The target is a PilZ domain-containing protein from Bacillaceae: MLYKRNEYFRYTFEEPFKATFRLIKDASETSPEEISKKGNCKMIDISPKGVKMYSELFIAIDKLNHVELQFQLDETPMQIIGEFIWSRRQKEGFEYGVRLMGDEVSESLIISELKSRRKKELELKK

The starting design is an 85-residue minibinder: DDESFDEYLRMLFRALKRQLKKLFKANKDKLSPEIYKKYKDALKELEEVIENGDEKSAEDVMFKFQLIQIDMRNEVDDETEEKEE

Predicted complex (target, then binder):
């Protein structure tokens, strides 16, 4: 019997949320570590432990499994290293599942930024 | 090291090549001659690496392809983006 706790807190954006990423190639005997220029993506949902993102770019996650995500949910910009877990082809692009490799501080910051964003949305309705 | 692994790698490279051609066609009028040359050179290098079967070189060329994909998109964006203070 599997118990799934990470699905307990997940935020789905009303519209895909703009973010940037950098691909990271691990160092090898013949090559140093390489980090790409920024690419654009859109986040479909986010939790303290993961992101589902969309991009038109094909990423060969079998040979490249680390990514730096950069986004700003409310007031604080964040940069978090993640790991590609799965990919899914879509009609015009691809969805990617990314496990965030942050610590408890980053996880708490994601939660507080989402709460603050939600609070501001509710205040605007008054 | 078996032939099925080589076929998988070739399939992955063909998919990447197809995506680069698609991106190039969509942005042909916006791309500089320099990025166009990078695209053509990378395609030639990829085909040579696939035919000669050097697995380590193939991984390096595959990452180079990933970078070119990002560079193509960014060059279009950079031409329209002017950030001042």
């Amino acid at each position: 019997m599997l118990y799934k706790r990470n699905e307990y807190f997940r935020y789905t954006f009303e519209e895909p949320f703009k973010a940037t990423f950098r691909l990271i190639k691990d160092a090898s005997e013949t090559s140093p570590e390489e980090i790409s220029k920024k690419g654009n993506c859109k986040m479909i949902d986010i939790s303290p432990k993961g992101v589902k993102m969309y991009s038109e770019l094909f990423i060969a996650i079998d040979k490249l499994n680390h990514v730096e995500l950069q986004f700003q949910l409310d007031e604080t910009p964040m940069q978090i290293i993640g790991e590609f877990i799965w990919s899914r082809r879509q009609k015009e692009g691809f969805e990617y599942g990314v496990r965030l490799m942050g610590d408890e501080v980053s996880e708490s910051l994601i939660i507080s930024e989402l709460k603050s964003r939600r609070k501001k949305e509710l205040e605007l309705k008054k | 090291d078996d032939e099925s692994f080589d076929e998988y790698l070739r399939m992955l490279f063909r998919a990447l090549k197809r995506q680069l051609k698609k991106l190039f066609k969509a942005n042909k009028d916006k791309l500089s001659p320099e990025i166009y040359k990078k695209y053509k050179d990378a395609l030639k290098e990829l085909e040579e690496v696939i035919e000669n079967g050097d697995e380590k070189s193939a991984e390096d060329v595959m990452f180079k392809f990933q970078l070119i994909q990002i560079d193509m998109r960014n060059e279009v964006d950079d031409e329209t983006e002017e950030k001042e203070e």

The site lies mostly on target loops. The binder's helix 3 runs across target L23, K25, the stretch from E34 to N40 and the loop from E56 to L64, while helix 1 meets that loop at F58 and D62. Target residues are marked as such, and all others belong to the binder. Every structure and every effect on binding described here comes from computation, not experiment.

## Round 1: positions 59 and 63

Would E59N with F63L be a gain or a loss for binding? A predicted loss.

In the starting design, E59 forms a salt bridge with target K63, and F63 rests against target K25, E34 and L64. The variant cannot be placed reliably on the target. Removing the charge or shrinking the aromatic side chain could each be responsible. The starting design remains the running best.

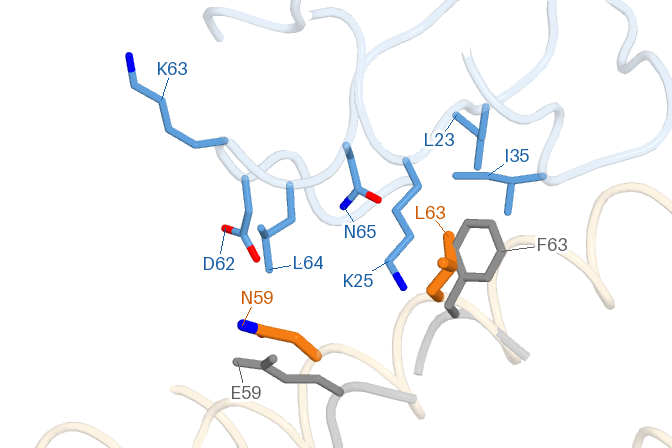
F63L and E59N near target L23, K25, I35, K63 and L64, with old side chains gray, new ones orange and target residues blue. Here and below, any dashes link polar atoms that lie close in one sampled model; a bond that most other predictions lack is treated as absent in the text.

## Round 2: positions 62 and 73

Does the M62A, R73S variant look like a gain or a loss? Seemingly a gain, as modelled.

M62 gives up its packing against target A60, and R73 its salt bridge with target E56. Neither small replacement makes a lasting contact, but Y8 now reaches target K63 and Q66 reaches target L64. Trimming long side chains may let the helices settle closer, though the credit cannot be divided. Both substitutions enter the running best.

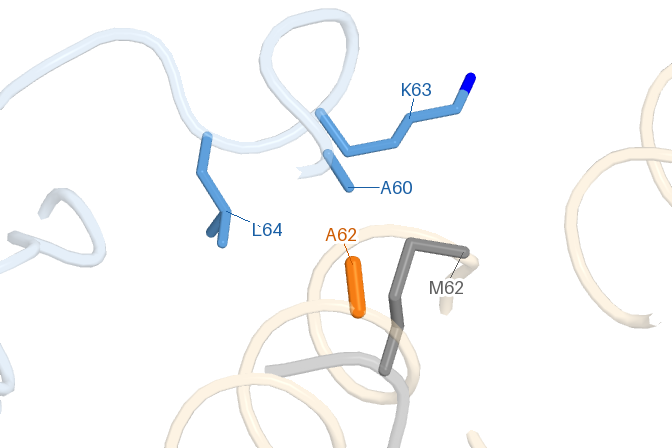
M62A beside target A60, K63 and L64.

## Round 3: position 12

A quick check on L12N: gain, loss or wash? A computed loss.

L12, on helix 1, lies against target F58. Asparagine loses that contact, and F63 loses touch with target L23. A short polar amide is probably a poor partner for a phenyl ring, so leucine stays.

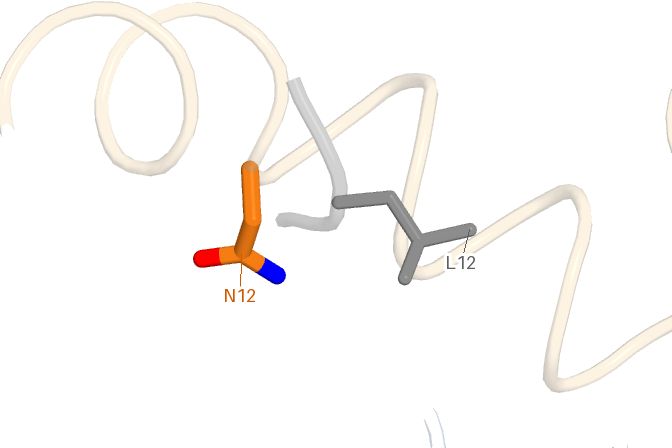
L12N, with the old binder laid onto the new pose and no target residue close enough to draw.

## Round 4: position 12

Is complex formation favoured or disfavoured by L12Y? Disfavoured, the prediction says.

Tyrosine meets target A60 instead of F58. Q19 and Q69 pick up contacts with target F58, but Y8 leaves target K63 and Q69 leaves target L57. Leucine's shape seems to matter, since a larger ring does not reproduce its fit. The running best is unchanged.

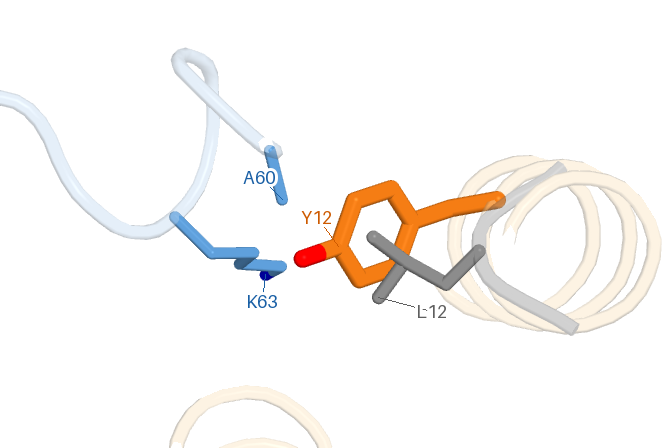
L12Y near target A60 and K63, with the old binder laid onto the new pose.

## Round 5: positions 11 and 63

What do M11E and F63Y do to the binder's affinity? They are predicted to lower it sharply.

M11 has no lasting target contact, whereas F63 nestles among target L23, K25, E34, I35, S36 and L64. The variant has no dependable binding arrangement. The added hydroxyl may be hard to accommodate in this pocket, though a new charge at position 11 could also disturb helix 1. Neither is kept.

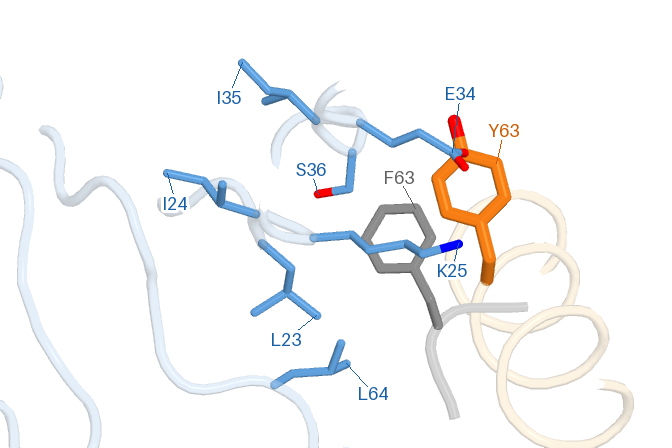
F63Y laid onto the earlier design's pose, among target L23, K25, E34, I35, S36 and L64.

## Round 6: positions 59 and 60

Would E59M with D60W be a gain or a loss? A large predicted loss.

D60 forms a salt bridge with target K25, and E59 grazes target K25 and K63. With both acids replaced, the binder finds no convincing placement. Uncharged, bulky groups plausibly suit these lysines less well, and the pair is dropped.

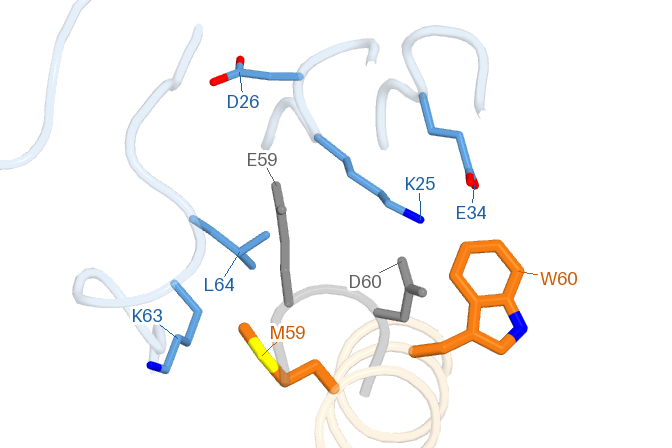
D60W and E59M laid onto the earlier design's pose, near target K25, D26, E34, K63 and L64.

## Round 7: positions 12 and 59

Does the L12K, E59D variant come out as a gain or a loss? Seemingly a loss, as computed.

Each new residue makes a salt bridge, K12 with target D62 and D59 with target K63. However, position 12 abandons target F58, Y8 stops packing against target D62 and K63, and Q66 loses target L64. Exposed charge pairs apparently do not repay the lost packing. The running best stands.

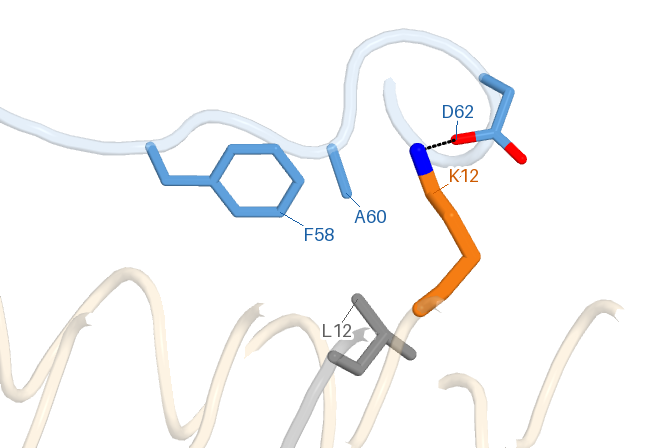
L12K near target F58, A60 and D62, with the old binder laid onto the new pose.

## Round 8: positions 8 and 69

Y8F with Q69F: gain, loss or wash? A large modelled loss.

Y8 lies against target D62 and K63. Q69 touches target L57 and hydrogen-bonds to the backbone of target F58. Phenylalanine side chains cannot make such a bond, which may help explain why the variant cannot be positioned with confidence. The two effects are not separated, and both substitutions are discarded.

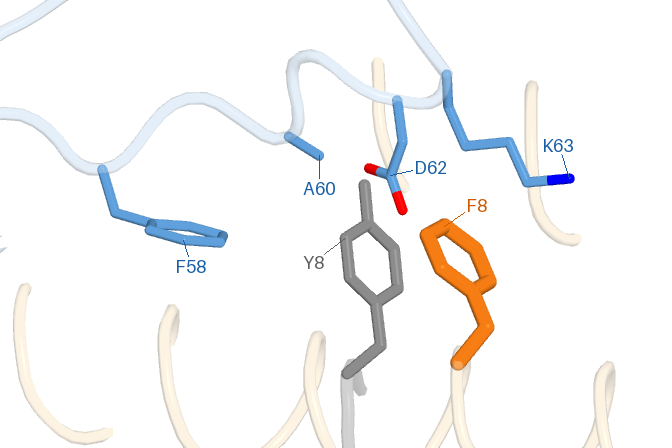
Y8F beside target F58, A60, D62 and K63.

## Round 9: positions 15 and 59

Is complex formation favoured or disfavoured by A15N with E59W? It is predicted to be disfavoured.

N15 touches target F58, as alanine did. W59 packs against target K63, which glutamate only grazed, while Y8 loses that lysine. Tryptophan may displace a useful contact, or the cost may come from losing the acid or putting an amide beside a phenyl ring. Neither goes forward.

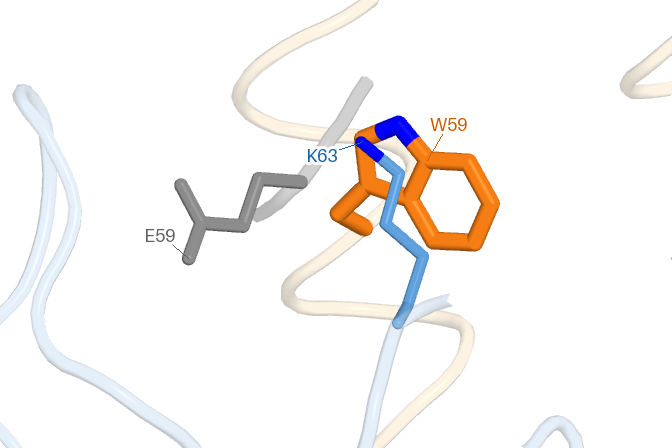
E59W beside target K63, with the old binder laid onto the new pose.

## Round 10: positions 8 and 66

What do Y8F and Q66E do to affinity? They lower it, by prediction.

F8 keeps target D62 but loses K63. Q66 packs against target L23, I59 and L64 and hydrogen-bonds to the target F58 backbone. E66 retains target L23 and I59 but bonds instead to target N65 and the A60 backbone. A charge among these nonpolar side chains is probably costly, although Y8F may share the blame. The running best holds.

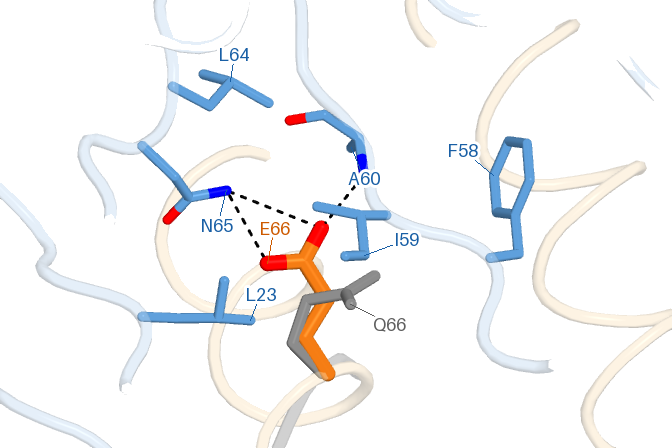
Q66E among target L23, F58, I59, A60, L64 and N65.

## Round 11: position 63

Would F63L alone be a gain or a loss? A large computed loss.

Phenylalanine spans the pocket between target L23, K25, L64 and the E34 to S36 stretch. With leucine, no reliable complex emerges. This isolates position 63 and suggests that being hydrophobic is not enough: the pocket seems to need the broad, flat ring. F63 stays.

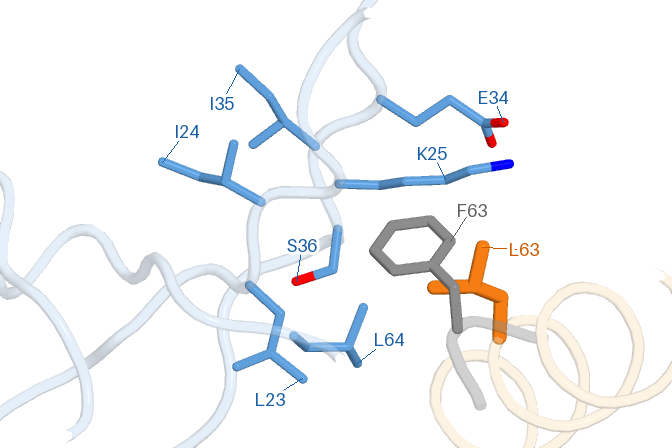
F63L laid onto the earlier design's pose, among target L23, K25, E34, I35, S36 and L64.

## Round 12: position 66

Does the Q66L variant look like a gain or a loss? Seemingly a gain, in the prediction.

Leucine surrenders the hydrogen bond to the target F58 backbone and the contacts with target I59 and L64, packing instead against target L23 and L57. Q19 and Q69 gain target F58, and I70 trades target L23 for K38, while Y8 loses target K63 and Q69 loses target L57. A nonpolar side chain likely suits this leucine-lined patch better than an amide does. Q66L joins the running best.

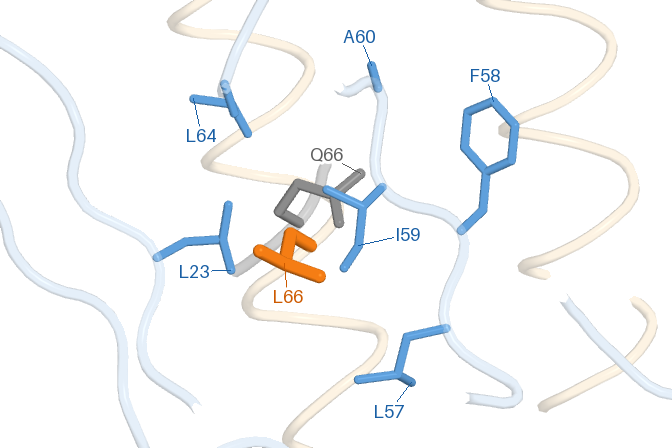
Q66L among target L23, L57, F58, I59, A60 and L64.

## Round 13: positions 66 and 82

A quick check on L66Q with E82R: gain, loss or wash? A predicted loss.

Glutamine recovers target L64 and its bond to the target F58 backbone, but gives up target L57. E59, A62 and I70 also lose target K25, L64 and K38 respectively, although Y8 regains target K63 and I70 regains target L23. Position 82, in a loop, has no lasting contact in either form. Together with round 12, this points to the reversal at 66 as the likelier cause. L66 and E82 remain.

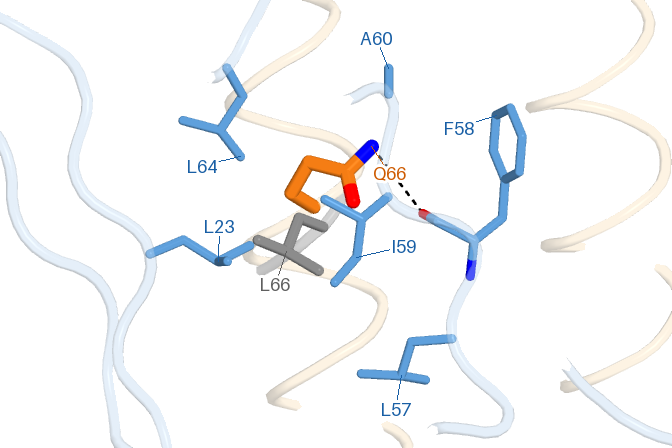
L66Q among target L23, L57, F58, I59, A60 and L64.

## Round 14: positions 9 and 16

Is complex formation favoured or disfavoured by L9F with L16V? Favoured, as modelled.

L9 only brushes target K63, and F9 has no persistent contact. V16 holds target F58 more loosely than leucine did. Y8 regains target K63, while Q19, L66 and I70 lose target F58, L57 and K38 respectively. These contacts do not explain the improvement. Both substitutions are carried forward.

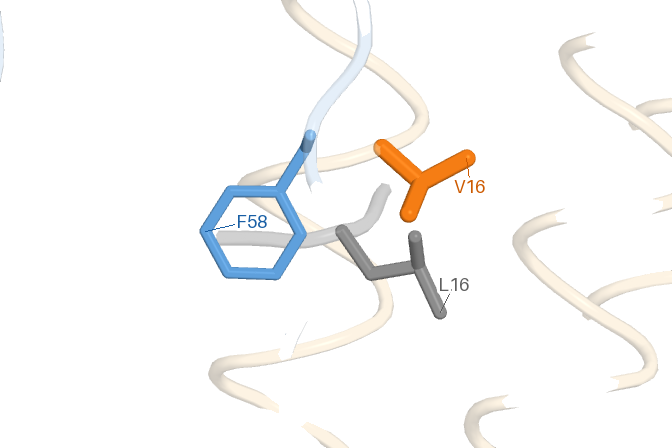
L16V beside target F58.

## Round 15: positions 12 and 59

What do L12N and E59F do to affinity? They are expected to lower it greatly.

L12 lies against target F58, and E59 against target K25 and K63. The variant has no trustworthy placement. L12N was already unfavourable alone, and removing an acid beside the lysines may compound the damage. The running best is retained.

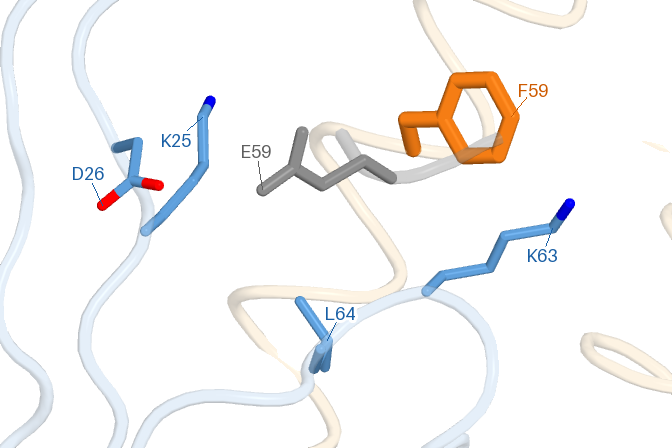
E59F laid onto the earlier design's pose, near target K25, D26, K63 and L64.

## Round 16: positions 67 and 85

Would L67F with E85S be a gain or a loss? A large predicted loss.

L67 rests on target S36, whereas E85, at the binder's tip, makes no lasting contact. The variant cannot be seated with confidence. A big ring against this polar loop is the more plausible cause, though it is not tested alone. Both are set aside.

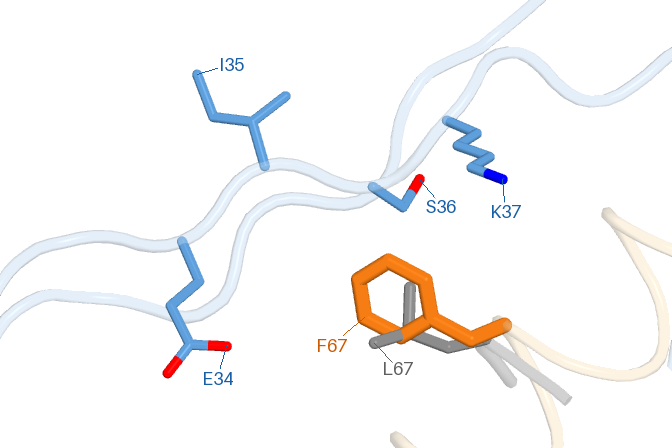
L67F near target E34, I35, S36 and K37.

## Round 17: positions 16 and 67

Does the V16A, L67F variant come out as a gain or a loss? Seemingly a large loss, as computed.

A16 loses valine's faint contact with target F58. F67 touches target S36 and K37, and D71 gains packing against target K37, but K22 loses its hydrogen bond to the target K91 backbone. L67F is common to this round and the previous one, suggesting that its bulk is unwelcome despite the added contact. Neither substitution is kept.

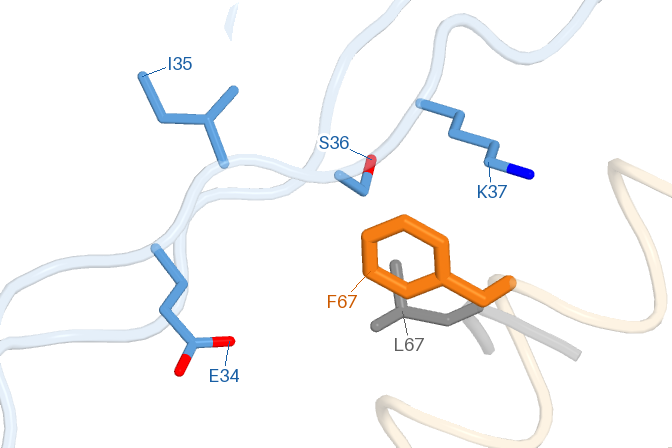
L67F beside target E34, I35, S36 and K37.

## Round 18: positions 67 and 77

L67N with D77K: gain, loss or wash? A modelled gain.

N67 keeps target S36 and adds a hydrogen bond to the target K37 backbone. K77 only skims target N40, to which aspartate was hydrogen-bonded. Q69 and I70 both gain target L57, and I70 also reaches target K38. A compact amide plausibly suits the exposed loop backbone, although D77K may contribute. Both enter the running best.

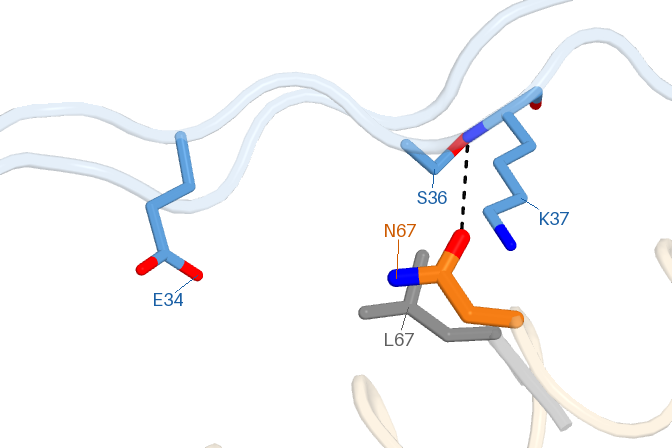
L67N beside target E34, S36 and K37.

## Round 19: positions 8 and 12

Is complex formation favoured or disfavoured by Y8E with L12N? Strongly disfavoured, the prediction says.

Y8 hydrogen-bonds to target D62 and packs against target D62 and K63, while L12 covers target F58. Neither replacement holds on, and the binder shifts. F5, F9 and A15 now meet target D62, A60 and R89 respectively, but A15 leaves target F58 and Q19 loses its bonds to the target E56 and E92 backbones. Helix 1 appears to lose its register, perhaps helped by repulsion between E8 and target D62. The pair is rejected.

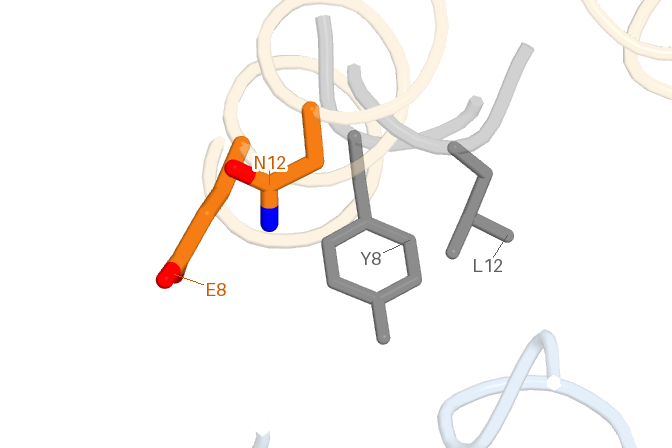
Y8E and L12N, with the old binder laid onto the new pose and no target residue close enough to draw.

## What the target wants

The overall best is the design from round 18: DDESFDEYFRMLFRAVKRQLKKLFKANKDKLSPEIYKKYKDALKELEEVIENGDEKSAEDVAFKFLNIQIDMSNEVKDETEEKEE

It carries L9F, L16V, M62A, Q66L, L67N, R73S and D77K. Its interface is modelled with confidence, and it is predicted to bind far better than the starting design.

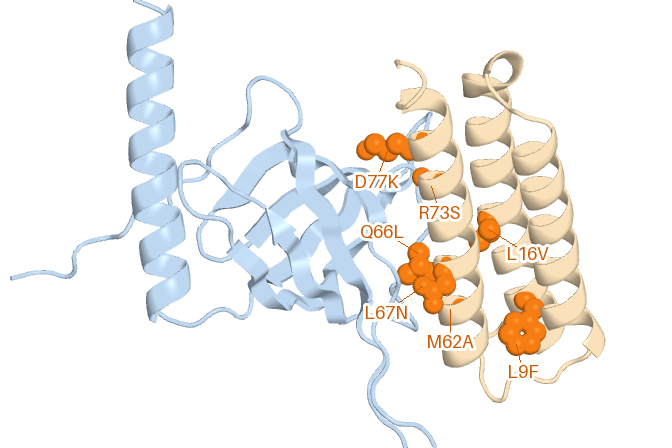
The whole final complex, with the target pale blue, the binder pale orange and side chains that differ from the start shown as orange spheres.

The predictions favour a nonpolar core on helix 3, with phenylalanine at 63 in the pocket by target L23 and L64, and leucine at 66 against target L23. On helix 1 they favour leucine at 12 against target F58. These three preferences rest on single substitutions.

Around that core, paired substitutions give less direct support for tyrosine at 8 by target D62, glutamate at 59 and aspartate at 60 by target K25, and small residues at 62 and 73. Amides at 67 and 69 appear to suit the backbone of target K37 and F58. Q19, K22 and N74 also bond to target backbone, I70 packs between loops, and D71 pairs with target K37, but none of these is varied.

The predictions argue against replacing L12 or F63, even with similar residues, and more tentatively against rings at 67 or 69, a charge at 66, or loss of the acids at 59 and 60. At this site, a new salt bridge or an extra contact is not expected to help if it displaces well-fitted packing.